# Designing a nanobody against an inositol-phosphate phosphatase

The target is an inositol-phosphate phosphatase from Berkelbacteria bacterium.

Target sequence: MAVDLQTRLQVAKQASFISGDELRRQFEGEWHKGDRDKGVLEADRVSREAIRIFLSQVYPREVIWGKQMGEAPASPSFWVVDSLNGAENFATGDEHFATTVAWVENGEPLVGVVSVPSKRCLYTAIKGGGAFFQDTRLTARTTSRLEDSYVLTGFGHGAGRDRGFEAAMLIKDKVRQLKTREAPALEICSVAAGIHDAFLHFDLQPWEWVAARLILEEAGGKLTDINNQPMKLKSRAALASNGKLHAELTQLLGGHA

Starting nanobody, numbered sequentially along the chain: QVQLQESGGGLVQAGGSLRLSCAASRSISSFYMMNWYRQPPGMQRELVATIFGSGGAIYADSVKGRFTISRDRARNTVYLQMNSLKPEDTGVYYCNAAKINLARPDVDHYWGQGTQVTVSS

The two are predicted to dock like this:
Amino acid sequence: MAVDLQTRLQVAKQASFISGDELRRQFEGEWHKGDRDKGVLEADRVSREAIRIFLSQVYPREVIWGKQMGEAPASPSFWVVDSLNGAENFATGDEHFATTVAWVENGEPLVGVVSVPSKRCLYTAIKGGGAFFQDTRLTARTTSRLEDSYVLTGFGHGAGRDRGFEAAMLIKDKVRQLKTREAPALEICSVAAGIHDAFLHFDLQPWEWVAARLILEEAGGKLTDINNQPMKLKSRAALASNGKLHAELTQLLGGHA
Amino acid sequence: QVQLQESGGGLVQAGGSLRLSCAASRSISSFYMMNWYRQPPGMQRELVATIFGSGGAIYADSVKGRFTISRDRARNTVYLQMNSLKPEDTGVYYCNAAKINLARPDVDHYWGQGTQVTVSS
């Protein structure tokens, strides 16, 4: 019989708690106090292994995919994991980092968890069930004028980095504030929570947006590629917004992809 | 190392209820997962219910709606409330605790001795 989505949510939450315990220990403890670069790699590895072991015990035949877990699976159903989102923040002692866990069927996330280990808090969603931060239902802001908007961007380290700076230059005088926090999963969730109005990035991996996309969509927001087309696993550029700003932003940013 | 001791089993008529207890010798907060398994006569041991460290619970399909797993952190005890019991619920019920061992990437399991549940028709 098919596993219901509430059961999958409980499993995803537990996976994120196991990872969070490891990440907090590594972040505050002796594991990375020497060489921070080696420390962040070790923290990511132990988080990833703990999640993999746990999910494999509960669902021994299900596919698990994510950062440093090889190529995207051929299976129509699988778990997508980001064991440490915001790794550069972690490495420098910035508490703005996350773990993400999503269950995907036929290209669609049906369960999503974005965990904030430093605060022991969760963003959660089930498709059709709304989005939550802890027990509080989330709703994106209704900002409809770009000049009133709080917008996040990020740059990454890969091929999309230059495009990110170009996009920032295009919009810097059109928005109320432009910020960068360099933890994409949390930045998308902040749009879902009505803290910010949009987020754009040109160098994302699927495990950075899959869980957060569901959370944003269940809060009334929208996540697409920069040309307002559906995201695919191979997509690297994304626009997340409160929905009201989406068309204007894609028009301004179109052709940068 | 933790020691687990089950209690609360016995003989009950179909339709009746039992509450099983699993007392742990030390804090259950260090285990990400506590389980109840059962072994029906002549059959393999099967999972019945799980409670996670987060407080979430999952159940085998055969017991959903009839059984409830819960815990009391202060007493280091996990419970299985079994309602609307059926003869096929007969078996030895085992408590299990699970801990991830990152040094040998594996799961360490700790088992109780079991308690007999017999449901008469």

All structures and binding outcomes here are computed rather than measured, and the predictions may be mistaken.

## Candidate 1

Mutating the nanobody's isoleucine 58 to histidine and histidine 109 to glutamine makes it far less likely to bind, by the model. In the starting design, Ile58 of CDR2 rests against the target's Thr7, while His109 of CDR3 only grazes the target's Gln57. The candidate cannot be placed reliably, so its new contacts are unknown. Losing the nonpolar contact at 58 is a plausible cause, and the starting design remains the current lead.

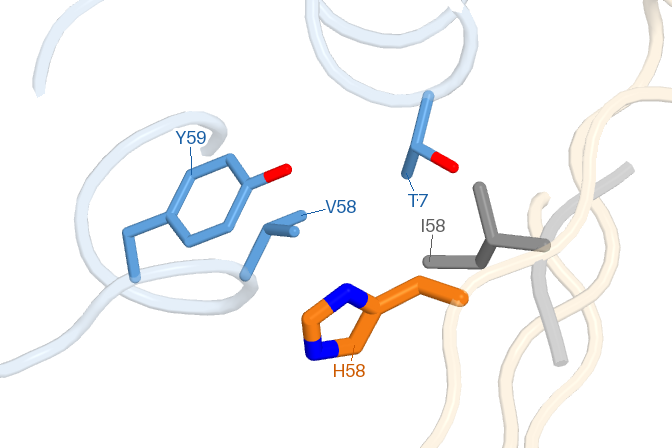
Isoleucine 58 to histidine, with the old side chain in gray, the new one in orange and the target's Thr7, Val58 and Tyr59 in blue. Throughout, dashed lines are the polar contacts of just the one model drawn; a bond that most other predictions lack is treated as absent in the text.

## Candidate 2

With phenylalanine 52 to tyrosine and isoleucine 58 to aspartate, the modelled interface deteriorates sharply. The binder's Phe52, in CDR2, lies against the target's helical residues Gln10, Val11, Gln14 and Phe54. Burying a hydroxyl there, or a charge beside the target's Thr7, could be costly, but no dependable pose emerges to show it. Neither mutation is kept.

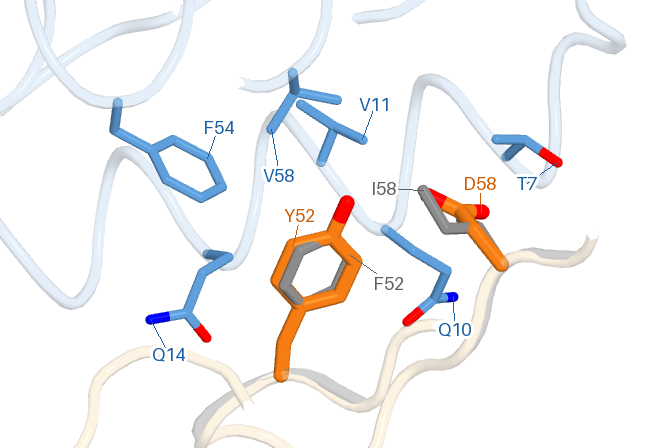
Phenylalanine 52 to tyrosine and isoleucine 58 to aspartate, overlaid on the earlier pose near the target's Thr7, Val11 and Phe54.

## Candidate 3

Tyrosine 32 to tryptophan, paired with phenylalanine 52 to glutamate, is computed to be strongly unfavorable. The binder's Tyr32, in CDR1, normally meets the target's Ile18 and Phe54. Tryptophan adds bulk to that hydrophobic patch and glutamate brings charge next to it. Either could explain why the model finds no convincing arrangement, and both are dropped.

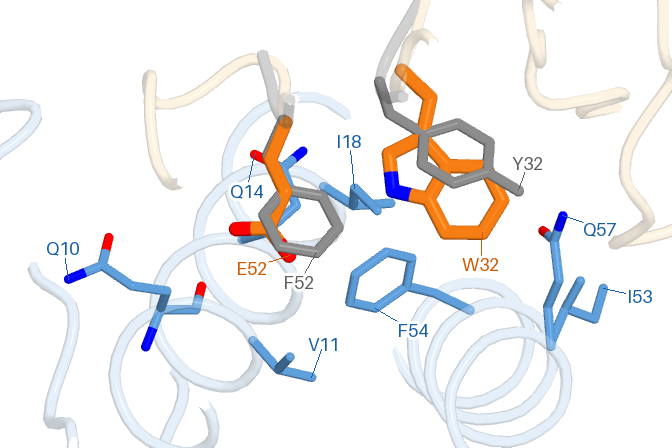
Tyrosine 32 to tryptophan and phenylalanine 52 to glutamate, overlaid on the earlier pose by the target's Val11, Ile18 and Phe54.

## Candidate 4

Changing phenylalanine 52 to leucine and proline 105 to methionine leaves the nanobody much less likely to bind, by the model. The binder's Pro105, in CDR3, touches the target's Ile53. Both replacements are hydrophobic, but one gives up a flat ring and the other a backbone restraint. With no trustworthy pose, their effects cannot be separated, and the current lead stands.

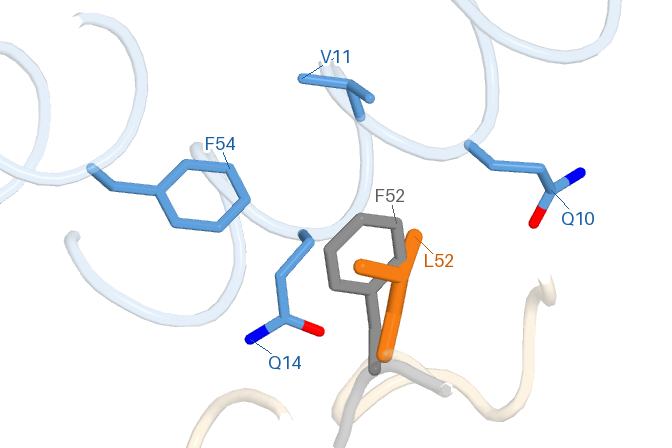
Phenylalanine 52 to leucine, overlaid on the earlier pose among the target's Gln10, Val11, Gln14 and Phe54.

## Candidate 5

Phenylalanine 52 to tyrosine now accompanies aspartate 106 to glutamate, and the modelled interface deteriorates severely. The binder's Asp106, in CDR3, only brushes the target's Ile53, and glutamate preserves its charge. Suspicion therefore falls on Tyr52, shared with candidate 2, although the complex is again too uncertain to inspect. The pair is discarded.

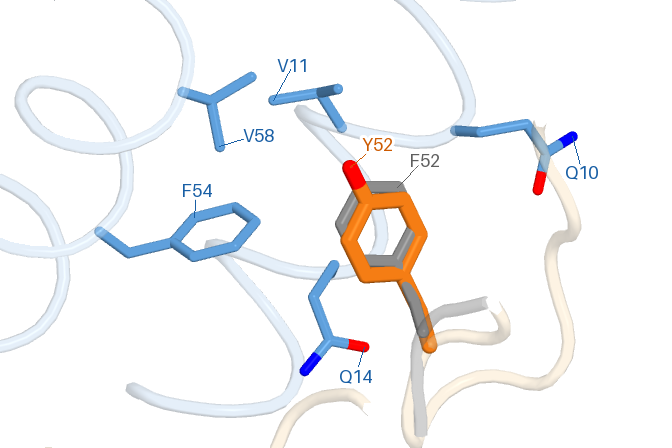
Phenylalanine 52 to tyrosine, with the target's Gln10, Val11, Gln14 and Phe54.

## Candidate 6

Together, serine 54 to asparagine and proline 105 to arginine are computed to be favorable. In CDR2, Asn54 loses serine's side-chain hydrogen bond to the target's Gln14, but retains the backbone bond and still lies against Gln14 and Phe17.

The binder's Arg105 exchanges proline's contact with the target's Ile53 for a salt bridge to Glu49. That bridge may outweigh both the nearby positive charge of the target's Arg52 and a lost contact between the binder's Leu102 and the target's Glu22. Neither mutation is tested alone, and both enter the current lead.

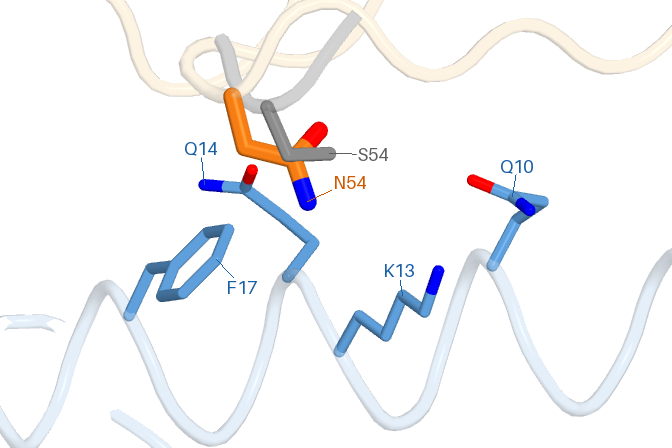
Serine 54 to asparagine, beside the target's Gln10, Lys13, Gln14 and Phe17.

## Candidate 7

After glycine 53 to lysine and isoleucine 58 to lysine, the nanobody is far less likely to bind, by the model. The binder's Gly53 hydrogen-bonds through its backbone to the target's Gln14, and a long side chain might disturb this close approach. Lys58 also puts charge where isoleucine meets the target's Thr7. No credible pose is available to check either idea, so candidate 6 remains the current lead.

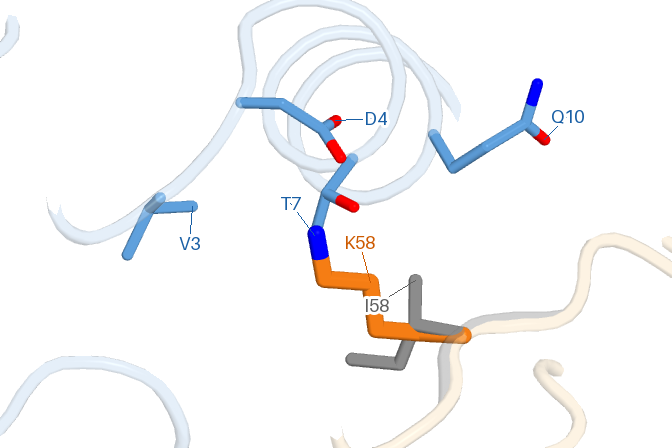
Isoleucine 58 to lysine, overlaid on the earlier pose near the target's Asp4, Thr7 and Gln10.

## Candidate 8

When phenylalanine 52 to leucine is combined with asparagine 54 to histidine, the modelled interface improves. The binder's His54 keeps asparagine's contacts, extends to the target's Gln10 and Lys13, and hydrogen-bonds to the Gln10 backbone. Its ring offers both a flat surface and polar nitrogens, which seems to suit this mixed stretch of helix.

The binder's Leu52 still reaches the target's Gln10, Gln14 and Phe54 but loses Val11. Leucine is thus tolerated here, despite candidate 4, and both mutations are carried forward.

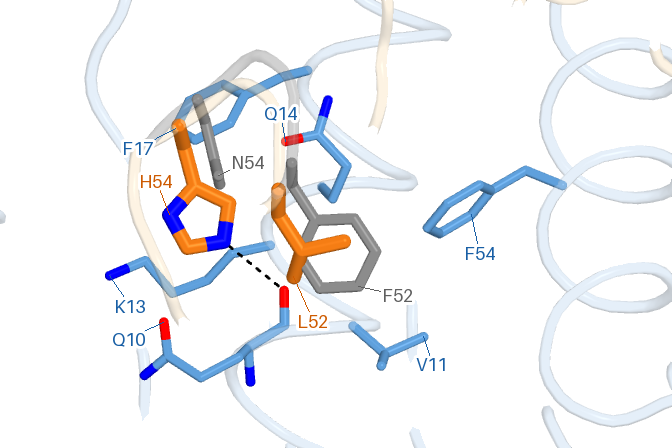
Asparagine 54 to histidine and phenylalanine 52 to leucine, with the target's Gln10, Val11, Lys13, Gln14, Phe17 and Phe54.

## Candidate 9

Glycine 53 to serine with histidine 54 to asparagine is computed to be unfavorable. The binder's Ser53 bonds to the target's Gln14 through its side chain, replacing glycine's backbone bond. Asn54 keeps histidine's hydrogen bonds but no longer lies against the target's Gln10 and Lys13.

Elsewhere, the binder's Leu52 trades the target's Gln10 for Val11, Leu102 regains Glu22, and framework Lys64 loses its salt bridge to the target's Asp4. The losses apparently dominate, and the current lead is unchanged.

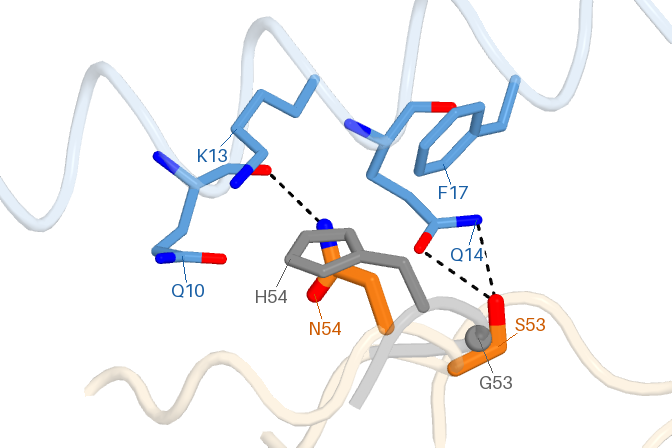
Histidine 54 to asparagine and glycine 53 to serine, facing the target's Gln10, Lys13, Gln14 and Phe17.

## Candidate 10

The modelled interface deteriorates greatly with tyrosine 32 to valine and leucine 102 to lysine. Valine shortens the side chain that meets the target's Ile18 and Phe54. The binder's Leu102, in CDR3, sits against the target's Glu49 and Ala50, where lysine might pair with the acid but cover the alanine poorly. The model cannot settle on a placement, leaving the cause open, and neither mutation is retained.

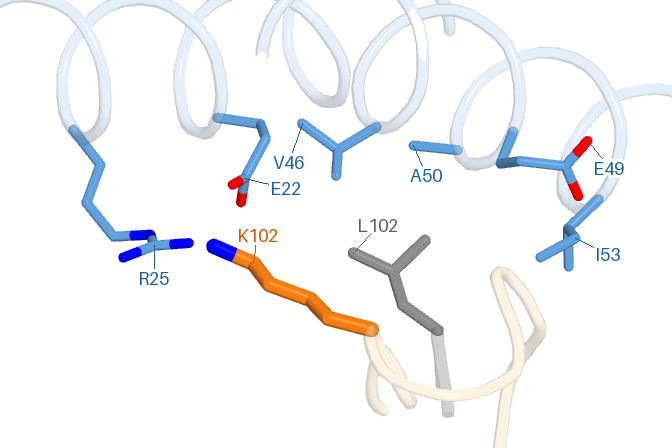
Leucine 102 to lysine, overlaid on the earlier pose near the target's Glu22, Glu49 and Ala50.

## Candidate 11

Tyrosine 32 to asparagine plus histidine 54 to asparagine leaves the nanobody about as likely to bind, by the model. The binder's Asn32 keeps the target's Ile18 but releases Phe54, which the binder's Met33 now touches. Asn54 again gives up resting against the target's Gln10 and Lys13.

The binder's Leu52 and Leu102 gain the target's Val11 and Glu22, respectively, while the Gly53 hydrogen bond and Lys64 salt bridge disappear. The comparison with candidate 9 suggests that Asn32 helps, Ser53 hurts, or both. Candidate 8 stays the current lead.

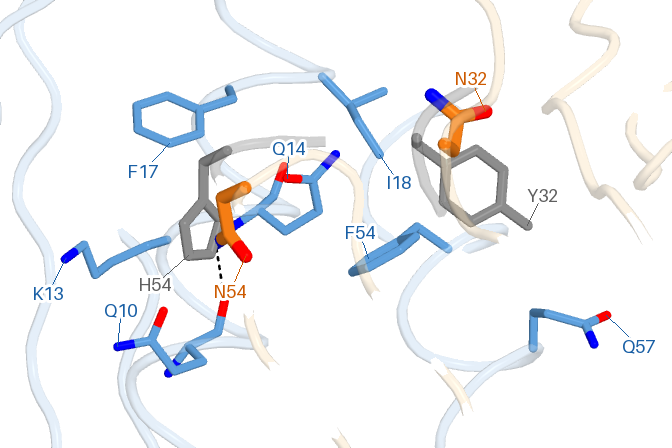
Histidine 54 to asparagine and tyrosine 32 to asparagine, with the target's Gln10, Gln14, Phe17, Ile18 and Phe54.

## Candidate 12

Combining tyrosine 32 to asparagine with leucine 52 to phenylalanine makes binding more likely, by the model. The restored ring at 52 recovers the target's Val11 while holding Gln10, Gln14 and Phe54. The binder's Asn32 again touches only Ile18 on the target, perhaps making room for Met33, which reaches the target's Phe54. The binder's Ile58 also gains the target's Gln10. Better shared coverage of this surface is a reasonable explanation, and the pair joins the current lead.

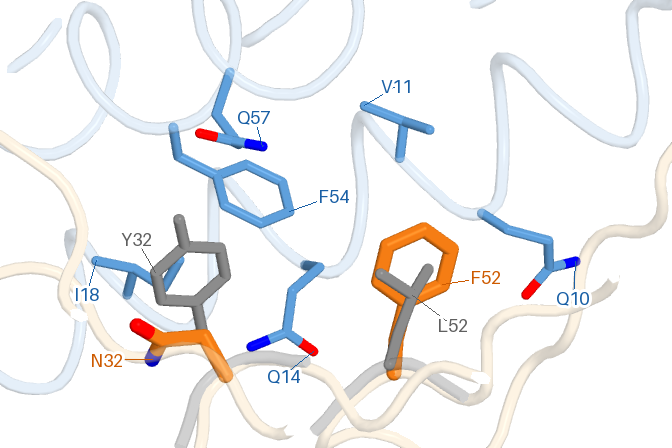
Leucine 52 to phenylalanine and tyrosine 32 to asparagine, around the target's Val11, Gln14, Ile18 and Phe54.

## Candidate 13

Phenylalanine 52 to threonine and isoleucine 58 to threonine are computed to be highly unfavorable together. The original side chains cover the target's Thr7, Gln10, Val11, Gln14 and Phe54 between them. Smaller, more polar threonines probably leave that surface underfilled, though no reliable complex is obtained. Both are set aside.

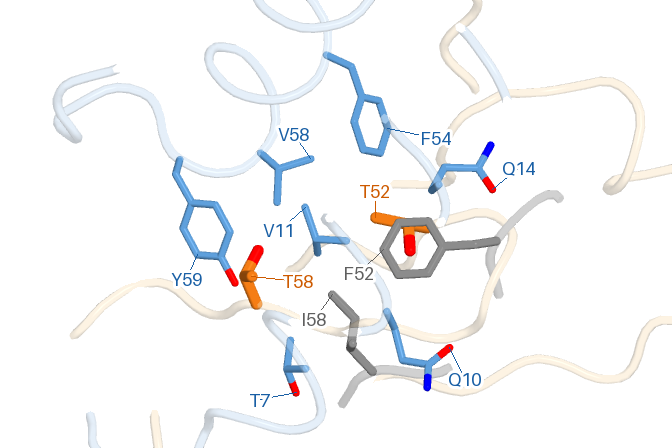
Phenylalanine 52 to threonine and isoleucine 58 to threonine, overlaid on the earlier pose by the target's Thr7, Val11 and Phe54.

## Candidate 14

With asparagine 32 to tryptophan and isoleucine 58 to asparagine, the modelled interface deteriorates substantially. Locally, both look productive: Trp32 reaches the target's Phe54 as well as Ile18, and Asn58 keeps the target's Thr7 and Gln10 while hydrogen-bonding to the Thr7 backbone.

However, the binder's Met33 loses the target's Phe54, and Ile100 of CDR3 loses Ile18 and Phe54, gaining Ala50. Tryptophan may crowd out its neighbours, or asparagine may be too polar at 58. Neither is kept, a reminder to check what a new contact displaces.

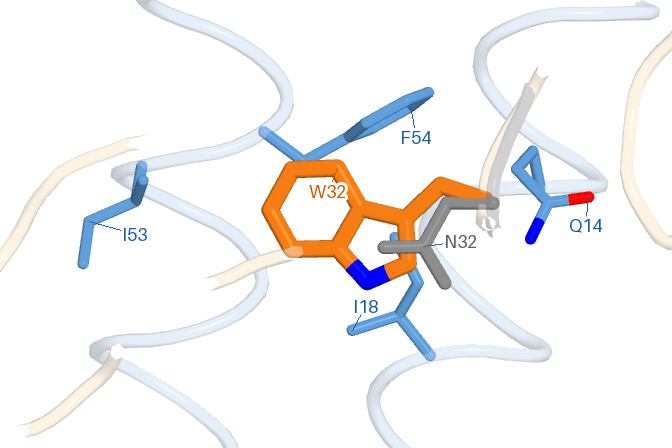
Asparagine 32 to tryptophan, near the target's Gln14, Ile18, Ile53 and Phe54.

## Candidate 15

Mutating phenylalanine 52 to histidine and leucine 102 to phenylalanine makes the nanobody much less likely to bind, by the model. Histidine brings a polar ring to the target's Val11 and Phe54, and phenylalanine adds bulk by the target's Glu49 and Ala50. The placement is too uncertain to tell which matters, and the current lead holds.

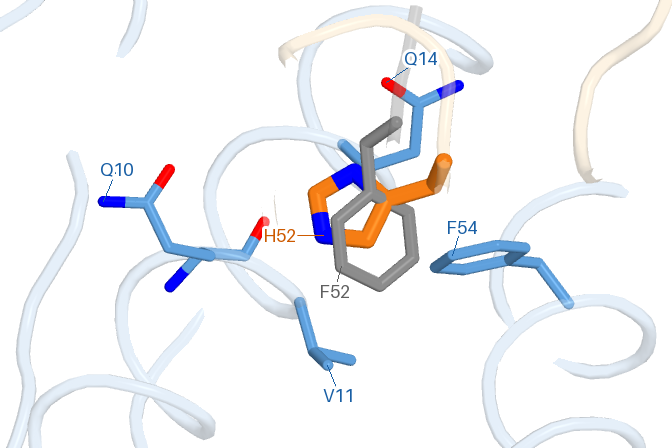
Phenylalanine 52 to histidine, among the target's Gln10, Val11, Gln14 and Phe54.

## What the predictions favor

Candidate 12 is the best design overall. It carries tyrosine 32 to asparagine, serine 54 to histidine and proline 105 to arginine, and by the model it is far more likely to bind than the starting nanobody.

Final sequence: QVQLQESGGGLVQAGGSLRLSCAASRSISSFNMMNWYRQPPGMQRELVATIFGHGGAIYADSVKGRFTISRDRARNTVYLQMNSLKPEDTGVYYCNAAKINLARRDVDHYWGQGTQVTVSS

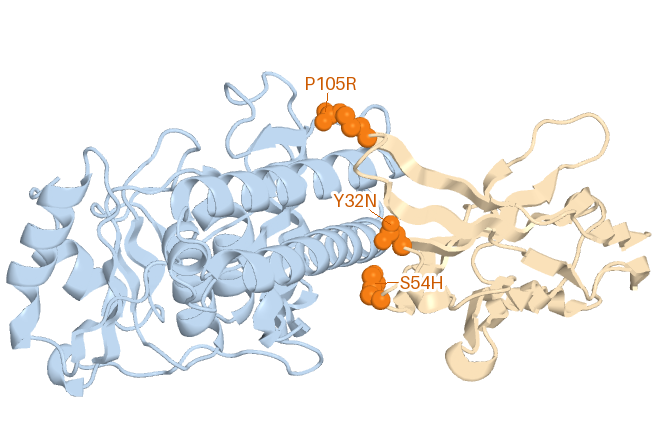
The final complex, with the target pale blue, the binder pale orange and side chains that differ from the start as orange spheres.

The predictions favor nonpolar coverage of the target's helices. The binder's Phe52 covers Val11 and Phe54 on the target, with leucine sometimes tolerated, while Ile58 meets Thr7 and Gln10. The binder's Met33 and Ile100 share the target's Phe54, apparently helped by a modest asparagine at 32. In CDR3, Leu102 and Val107 extend the coverage to the target's Ala50 and Gln57.

Polar contacts complete the modelled interface. The binder's Gly53 and His54 hydrogen-bond to the target's Gln14, and histidine also bonds to the Gln10 backbone. The binder's Lys64 pairs with the target's Asp4, and Arg105 with Glu49, despite the target's nearby Arg45 and Arg52.

The predictions argue against polar or charged side chains at binder positions 52 and 58, tryptophan at 32, and replacing Gly53 or Leu102. Because every candidate carries paired mutations, each of these single-position preferences remains an inference.